The binder in this study covers a stretch of β-strands, the face of a neighboring helix and nearby loops on its target, a HicB family antitoxin from a type II toxin-antitoxin system of Porphyromonas. All structures here are models, and the effects on binding are computed estimates that no experiment has tested.

The target, possibly one domain of the full protein: MNTITAHIEGTKSKGFAIYANAFDSVIATDGKTVAEAQANFREAIETTALSYEETGDNDIAQALREAEVEYIYDVSALFSLFKDINASQFIKRTSISNETLRQWRAGQKVPKHRLQEVESAIHQLAEELRAVRLR

The starting design, a 93-residue minibinder: MPDFVSEFRREIILPYSHPLQATDSPDELKEYLEQFKKEAEEFIEEAKEEFAADPDKTKEDEEDFEEQLAEIRKLKGLPEKNYKRKILALELQ

Here is the predicted structure of the unmutated complex.
């Protein structure tokens, strides 16, 4: 295993939670900021590896220590992470209503094709920002 | 349709990750494991009751709910294995 796919979600306390499945383990942690949650997540990886090492699973422990972590954001975390983005204005870049967005942020399931629409809009915004010139 | 999988992760998986990290007593970890199993099953039963009570559910909703339940049951098994491994590791010390 060369990559641990870790999902970042917003919590009800306005912090962040990170989840990943690796081998027979779930690794879950939280923090007040994404950076804090990520640091706690790396510590949880090491604690998990130590547990495998103690039960004789040294290859798994090493795989966990060597793994790259790829972070994937849930929509609930997106606007908490990028506070400079106004959610109600941003969603106008999509076909998604503000009511639907409100439902998603309150815990309704997000359809996969809608996730792709949001991601595309984020990338379009990023390209617009990159193109900005100031005098 | 509610995202029961995400709710299970936030309300059940995440809270039980804290005692797993913080507790070095095999007996206490065994107690947390049994509490986790009870709360996870209660979550599953409450989700079933909530979905069954929805008068507007469609055929697609029923299929989606069954997929969510399958995922929740798969996720439930992972903290059980985490706890059991740590208990064993501490008892070998």
């Amino acid at each position: 295993m060369n990559t641990i796919t870790a999902h970042i979600e917003g919590t009800k306390s306005k912090g962040f939670a990170i989840y990943a499945n690796a081998f027979d383990s779930v690794i879950a942690t939280d923090g007040k900021t994404v950076a804090e949650a990520q640091a706690n997540f790396r510590e949880a990886i090491e604690t998990t590896a130590l547990s495998y090492e103690e039960t004789g699973d040294n290859d798994i422990a090493q795989a966990l220590r060597e793994a790259e972590v790829e972070y994937i954001y849930d929509v609930s975390a997106l606007f908490s992470l990028f506070k400079d983005i106004n959610a109600s204005q941003f969603i106008k870049r999509t076909s998604i209503s503000n009511e639907t967005l409100r439902q998603w942020r309150a815990g309704q399931k997000v359809p996969k094709h809608r996730l792709q629409e949001v991601e595309s809009a984020i990338h379009q915004l990023a390209e617009e920002l990159r193109a900005v010139r100031l005098r | 349709m509610p995202d029961f999988v995400s709710e299970f992760r936030r309300e059940i998986i995440l809270p039980y990750s804290h005692p797993l990290q913080a507790t070095d007593s095999p007996d206490e970890l065994k107690e947390y494991l049994e509490q986790f199993k009870k709360e996870a099953e209660e979550f599953i039963e409450e989700a079933k009751e909530e979905f069954a009570a929805d008068p507007d559910k469609t055929k697609e909703d029923e299929e989606d709910f069954e997929e969510q339940l399958a995922e929740i049951r798969k996720l439930k098994g992972l903290p059980e294995k985490n706890y059991k491994r740590k208990i064993l590791a501490l008892e070998l010390q």

The binder's first helix lies across target strand residues E9, Y19 and A28. Its third helix runs past target N21, D24, S25 and V26 toward the helix bearing S51, Y52 and T55, while its N-terminal loop meets the target loop from G107 to K109. Each candidate is made from the best design so far, called the reference, and compared with it.

The first candidate, S17I, is a large predicted regression from the starting design. Binder S17, in helix 1, rests against target A28 and hydrogen-bonds to its backbone. Isoleucine keeps the packing but has no hydroxyl, and binder N82 and R85 also lose contacts. A bulky, branched side chain may fit poorly so near the strand.

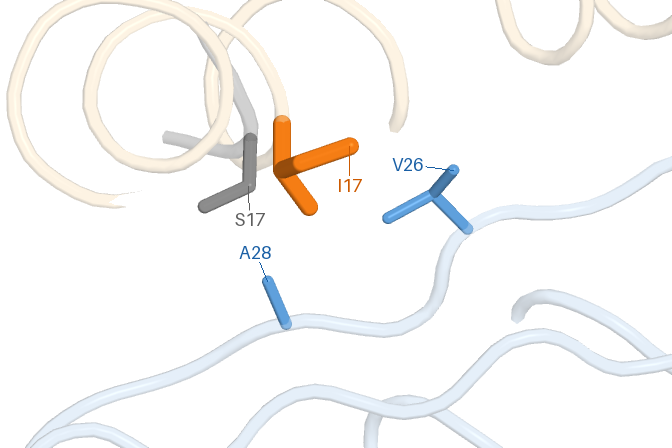
S17I beside target V26 and A28, with the old side chain gray, the new one orange and target residues blue. Dashes in these pictures mark polar contacts in a single prediction; only those that persist from model to model count as bonds in the text.

With R9Q introduced, the predicted affinity falls. Binder R9, also in helix 1, packs against target Y19 and forms a salt bridge with target E9. Glutamine still reaches the ring but is neutral, so the lost charge pair is the likely cost.

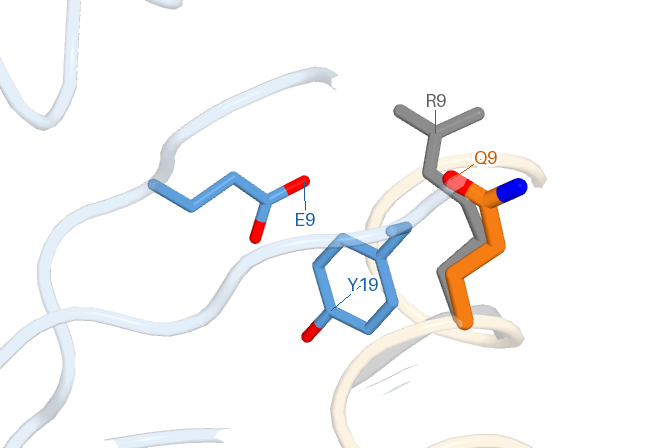
R9Q with target E9 and Y19.

The S6D candidate is judged a weaker binder in the model. Binder S6 donates a hydrogen bond to target E9, whereas aspartate puts a negative charge close to both E9 and target D74. Repulsion probably outweighs the hydrogen bonds that binder R10 gains to target G10 and Y19.

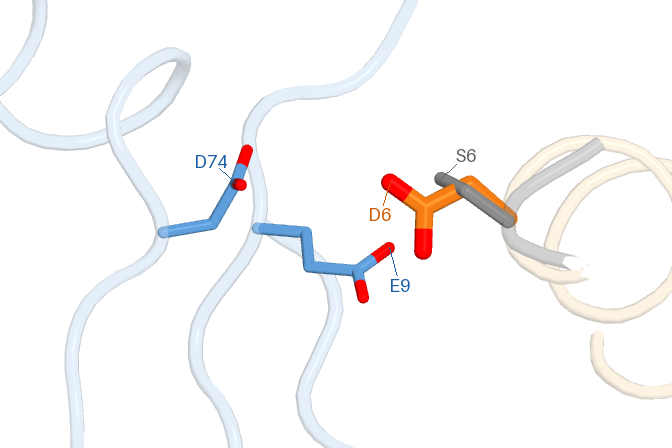
S6D with target E9 and D74.

Introduce Q21R and the result is an improvement in predicted binding. Glutamine and arginine at this helix 1 position both pack against target A44 and T47, so the local contacts do not explain the gain. Elsewhere, binder K86 finds a hydrogen bond to target S51 and binder A89 settles against T55, suggesting better seating along the target helix. This candidate becomes the reference.

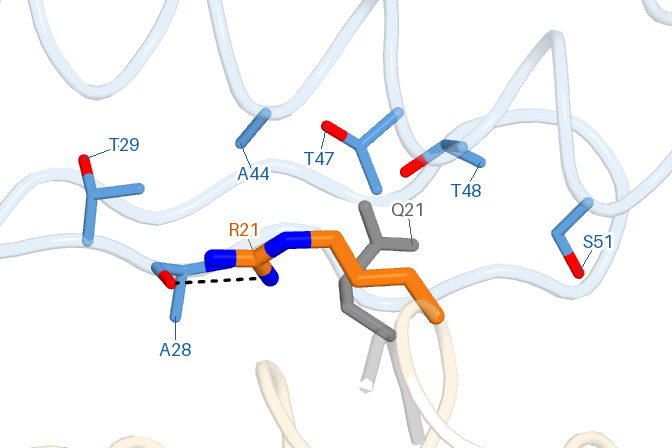
Q21R near target A28, T29, A44, T47, T48 and S51, with the old binder laid onto the new pose.

The pair R21E/Q68D marks a large predicted step down from the new reference. Glutamate at binder position 21 leaves target A44 and only grazes T47. In helix 3, D68 forms a salt bridge with target K109, but binder D64 loses its own, so one charge pair merely replaces another. The bond from binder K86 to target S51 also disappears. Neither mutation can be blamed separately.

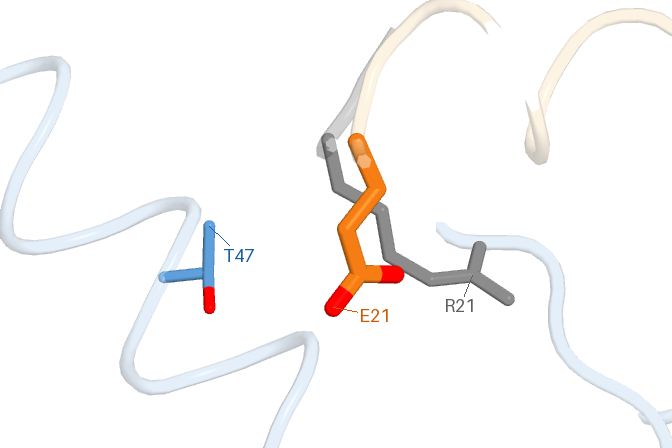
R21E with target T47, the old binder laid onto the new pose.

With L78N, the computed affinity drops sharply. Binder L78, in helix 3, packs against target N21 and V26. The asparagine candidate has no reliable modeled pose, so its contacts cannot be read. This reference may depend on the leucine's nonpolar surface to hold the helix in place.

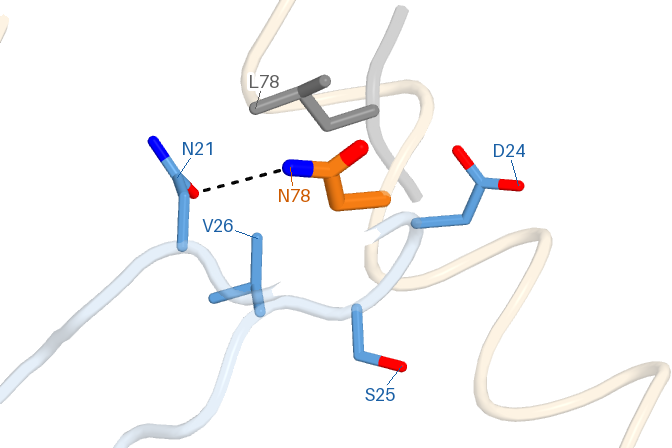
L78N with target N21, D24, S25 and V26.

The L20F/L78M candidate is predicted to bind far worse than the reference. Binder L20, in helix 1, has no consistent target contact, and phenylalanine only brushes target S51. Methionine at position 78 keeps the packing on target N21 and V26 and adds S25. Binder R85 gains contacts, while K86 and A89 lose those that arrived with Q21R. These mixed changes do not account well for so large a decline.

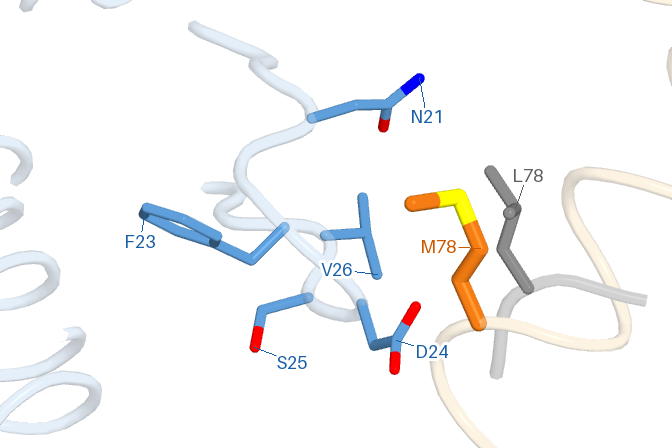
L78M with target N21, F23, D24, S25 and V26.

Introducing M1S/L14Q brings a steep decline in predicted binding, and no dependable pose emerges. In the reference, binder M1 bonds to target Q108 and K109 through its backbone, which serine could in principle also do. Binder L14 lies on target A28, T29 and D30. Making that helix 1 side chain polar is the more plausible cause, although the pair does not isolate it.

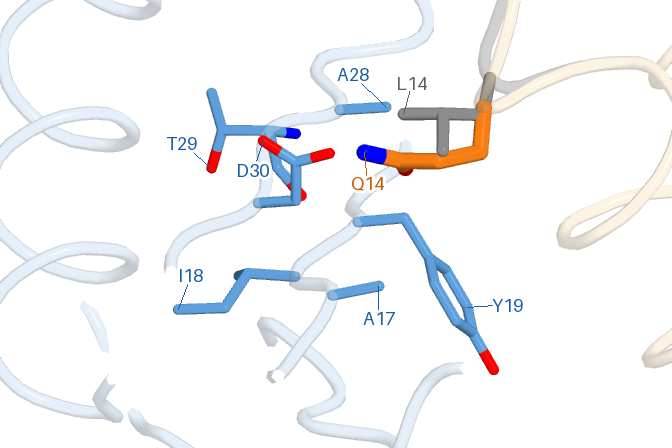
L14Q with target A17, I18, Y19, A28, T29 and D30.

L20F alone is a predicted regression. Neither side chain holds a steady contact with the target, so the effect is presumably indirect. Some contacts form elsewhere, but binder R21, K86 and A89 lose their hold on target T47, S51 and T55, respectively. The decline is smaller than for L20F/L78M, which suggests that methionine added to the cost there.

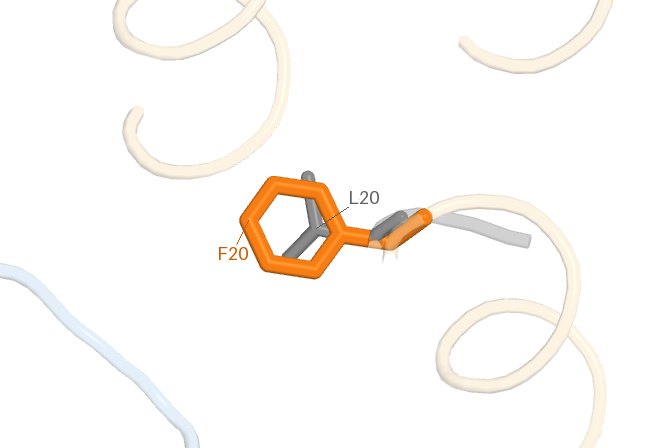
L20F, with the old binder laid onto the new pose and no target residue close enough to be drawn.

With R9K/P79L introduced, the predicted affinity rises. Binder K9 preserves the salt bridge with target E9 and the packing on Y19, and its backbone now hydrogen-bonds to Y19. Binder L79 packs on target V26 as proline did, but leucine generally suits a helix better. Binder E11 gains a salt bridge with target K12, and binder L14 and L78 extend their packing, while S6 and S17 lose hydrogen bonds and R21 leaves target T47. The credit belongs to the pair, and both mutations join Q21R in the reference.

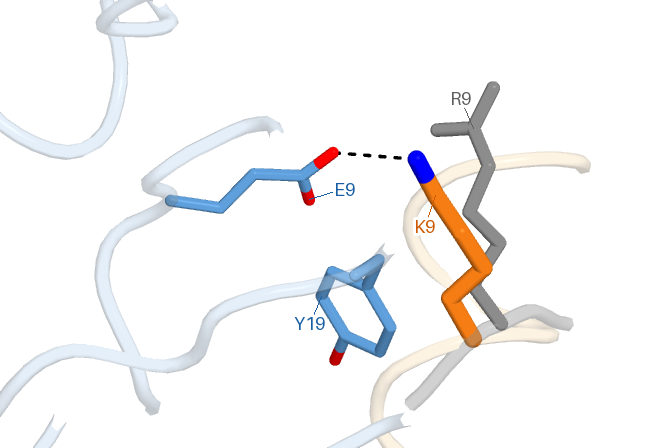
R9K with target E9 and Y19.

The K74E/L78N candidate is judged about equivalent to this reference in predicted binding. Binder position 74, in helix 3, hardly reaches target N21 with either charge. Asparagine at position 78 exchanges packing on N21 for a hydrogen bond and stays against target D24, S25 and V26.

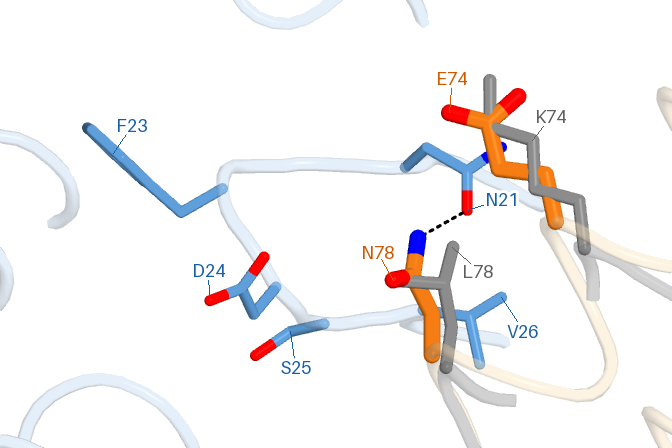
L78N and K74E with target N21, F23, D24, S25 and V26.

Introduce L78N by itself and there is no real shift in predicted binding. The amide hydrogen-bonds to target N21 and the backbone of S25, which may repay the lost nonpolar contact. The same mutation was very costly before R9K/P79L, so its effect depends on the background. Perhaps binder L79 now secures this part of the helix. The reference keeps L78.

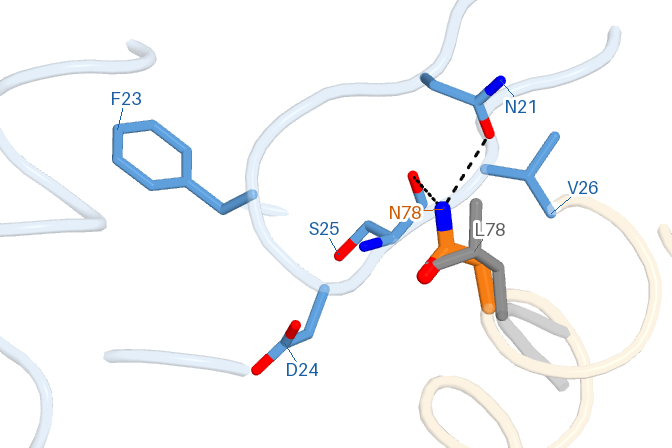
L78N with target N21, F23, D24, S25 and V26.

For R10K/L88Q, the prediction is essentially no change. Binder R10 only skims the target around G10 and Y19, as does lysine. Near the end of helix 3, glutamine packs against target T55 just as leucine did, so this contact does not appear to require a hydrophobic side chain.

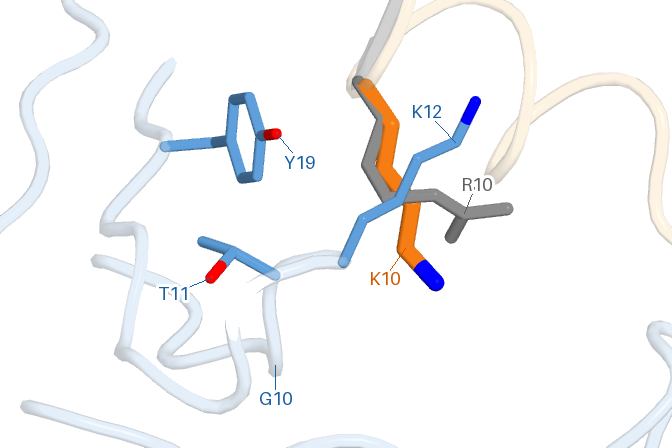
R10K with target G10, T11, K12 and Y19.

With D3N/L14Y, the modeled affinity falls a long way. Binder N3 packs against target Q108 and K109 but lacks the backbone bond that D3 made to G107, and binder M1 loses its backbone bond to K109. Tyrosine at position 14 hydrogen-bonds to target E9 and reaches A17, keeping Y19 and A28 but abandoning T29 and D30. Either the loosened loop or the larger ring could be responsible.

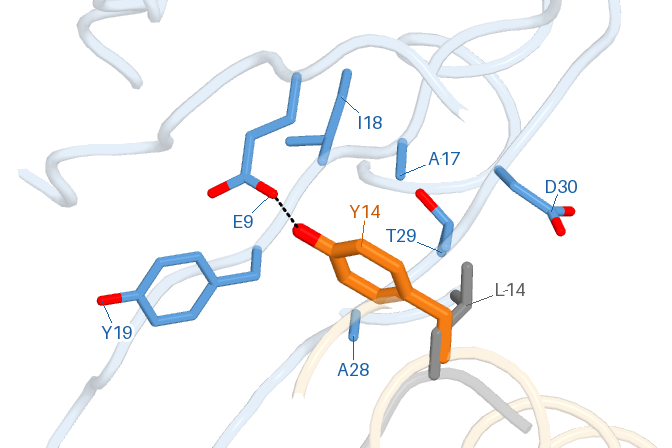
L14Y with target E9, A17, I18, Y19, A28, T29 and D30.

The K37E candidate is predicted to bind about as well as the reference. This position lies in binder helix 2 and makes no lasting target contact before or after, which probably explains why reversing its charge matters so little.

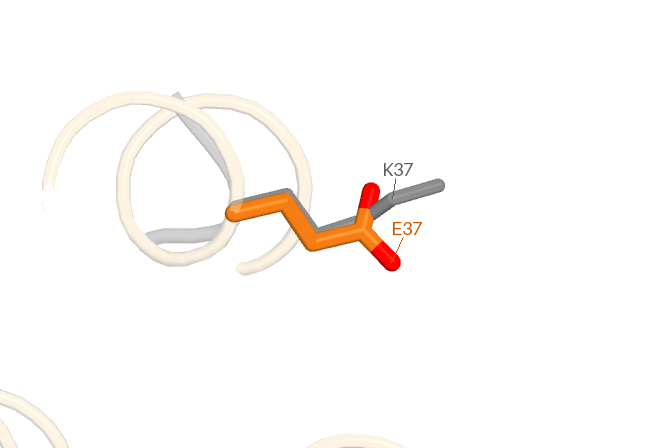
K37E, with no target residue close enough to be drawn.

Introducing R85F produces a large loss in predicted binding. From helix 3, binder R85 hydrogen-bonds to target S25, Y52 and the backbone of D24, while packing against S51, Y52 and T55. Phenylalanine retains only the packing on Y52. The site appears to need arginine's reach and hydrogen-bond donors to link the target's strand region with its helix.

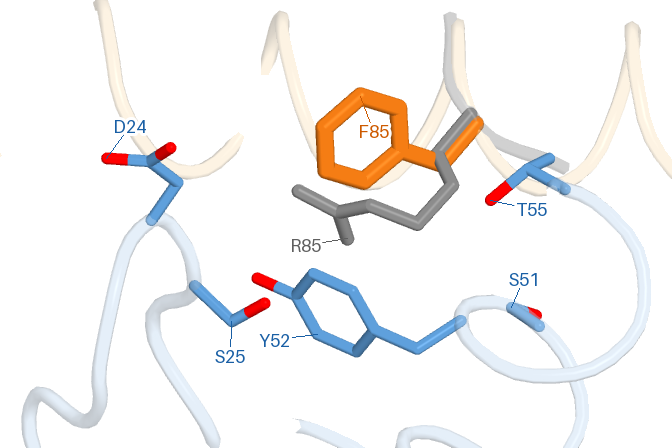
R85F with target D24, S25, S51, Y52 and T55.

K74E alone leaves predicted binding level with the reference. Both side chains stay at the fringe of target N21, and new packing of binder L75 on target V26 brings no evident benefit.

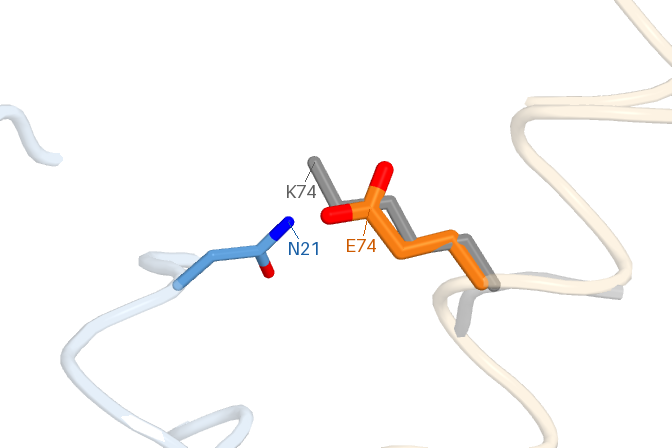
K74E with target N21.

With K9R/P19L introduced, the predicted affinity holds steady. Binder R9 keeps the salt bridge with target E9 and the packing on Y19 but loses the backbone hydrogen bond. Binder position 19 stays clear of the target. Binder S6 and H18 gain hydrogen bonds, while L14 and S17 lose some packing. Either positive residue seems to serve at position 9, hinting that P79L drove the earlier gain, though P19L clouds the comparison.

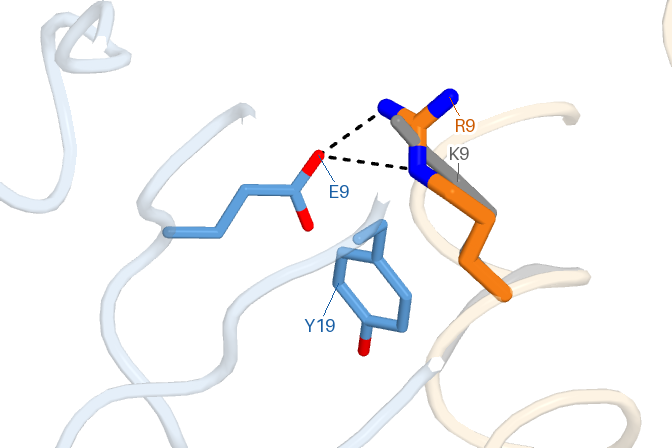
K9R with target E9 and Y19.

The best design overall carries R9K/Q21R/P79L. It is predicted to bind far better than the starting design, and its interface is modeled with confidence.

Its sequence: MPDFVSEFKREIILPYSHPLRATDSPDELKEYLEQFKKEAEEFIEEAKEEFAADPDKTKEDEEDFEEQLAEIRKLKGLLEKNYKRKILALELQ

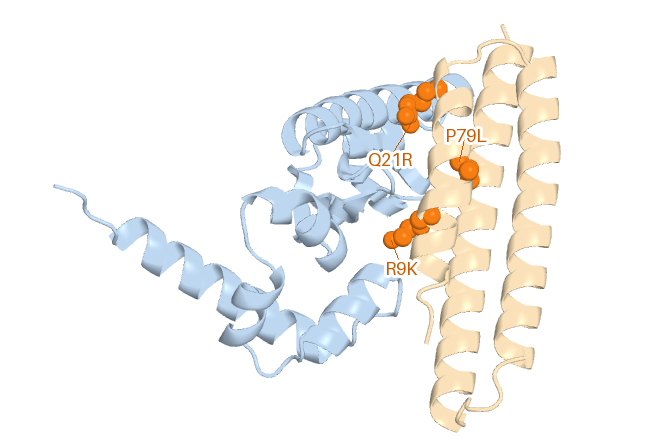
The final complex, with the target pale blue, the binder pale orange and the side chains that differ from the start as orange spheres.

On this target, the predictions favor a binder that grips the strands with both helix 1 and helix 3. In helix 1, they favor a positive residue at position 9 facing target E9 and Y19, a small serine at 17 against A28, and arginine at 21, which in the final model packs on A44 and bonds to the A28 backbone. Leucine at 14 is the safest choice, although its replacements come only in pairs. In helix 3, they favor arginine at 85 among target D24, S25 and Y52, with leucines at 78 and 79 over V26. Asparagine is tolerated at 78 only once R9K/P79L is present.

The final model also retains the N-terminal backbone bonds to the target loop, the hydrogen bonds of binder N82, and salt bridges from binder E11, D64 and K81 to target K12, K109 and D24, respectively. Binder positions 10, 37, 74 and 88 accept the substitutions tried. The predictions disfavor a negative charge at binder position 6 beside target E9, a neutral glutamine at 9, isoleucine at 17, and phenylalanine at 20 or 85.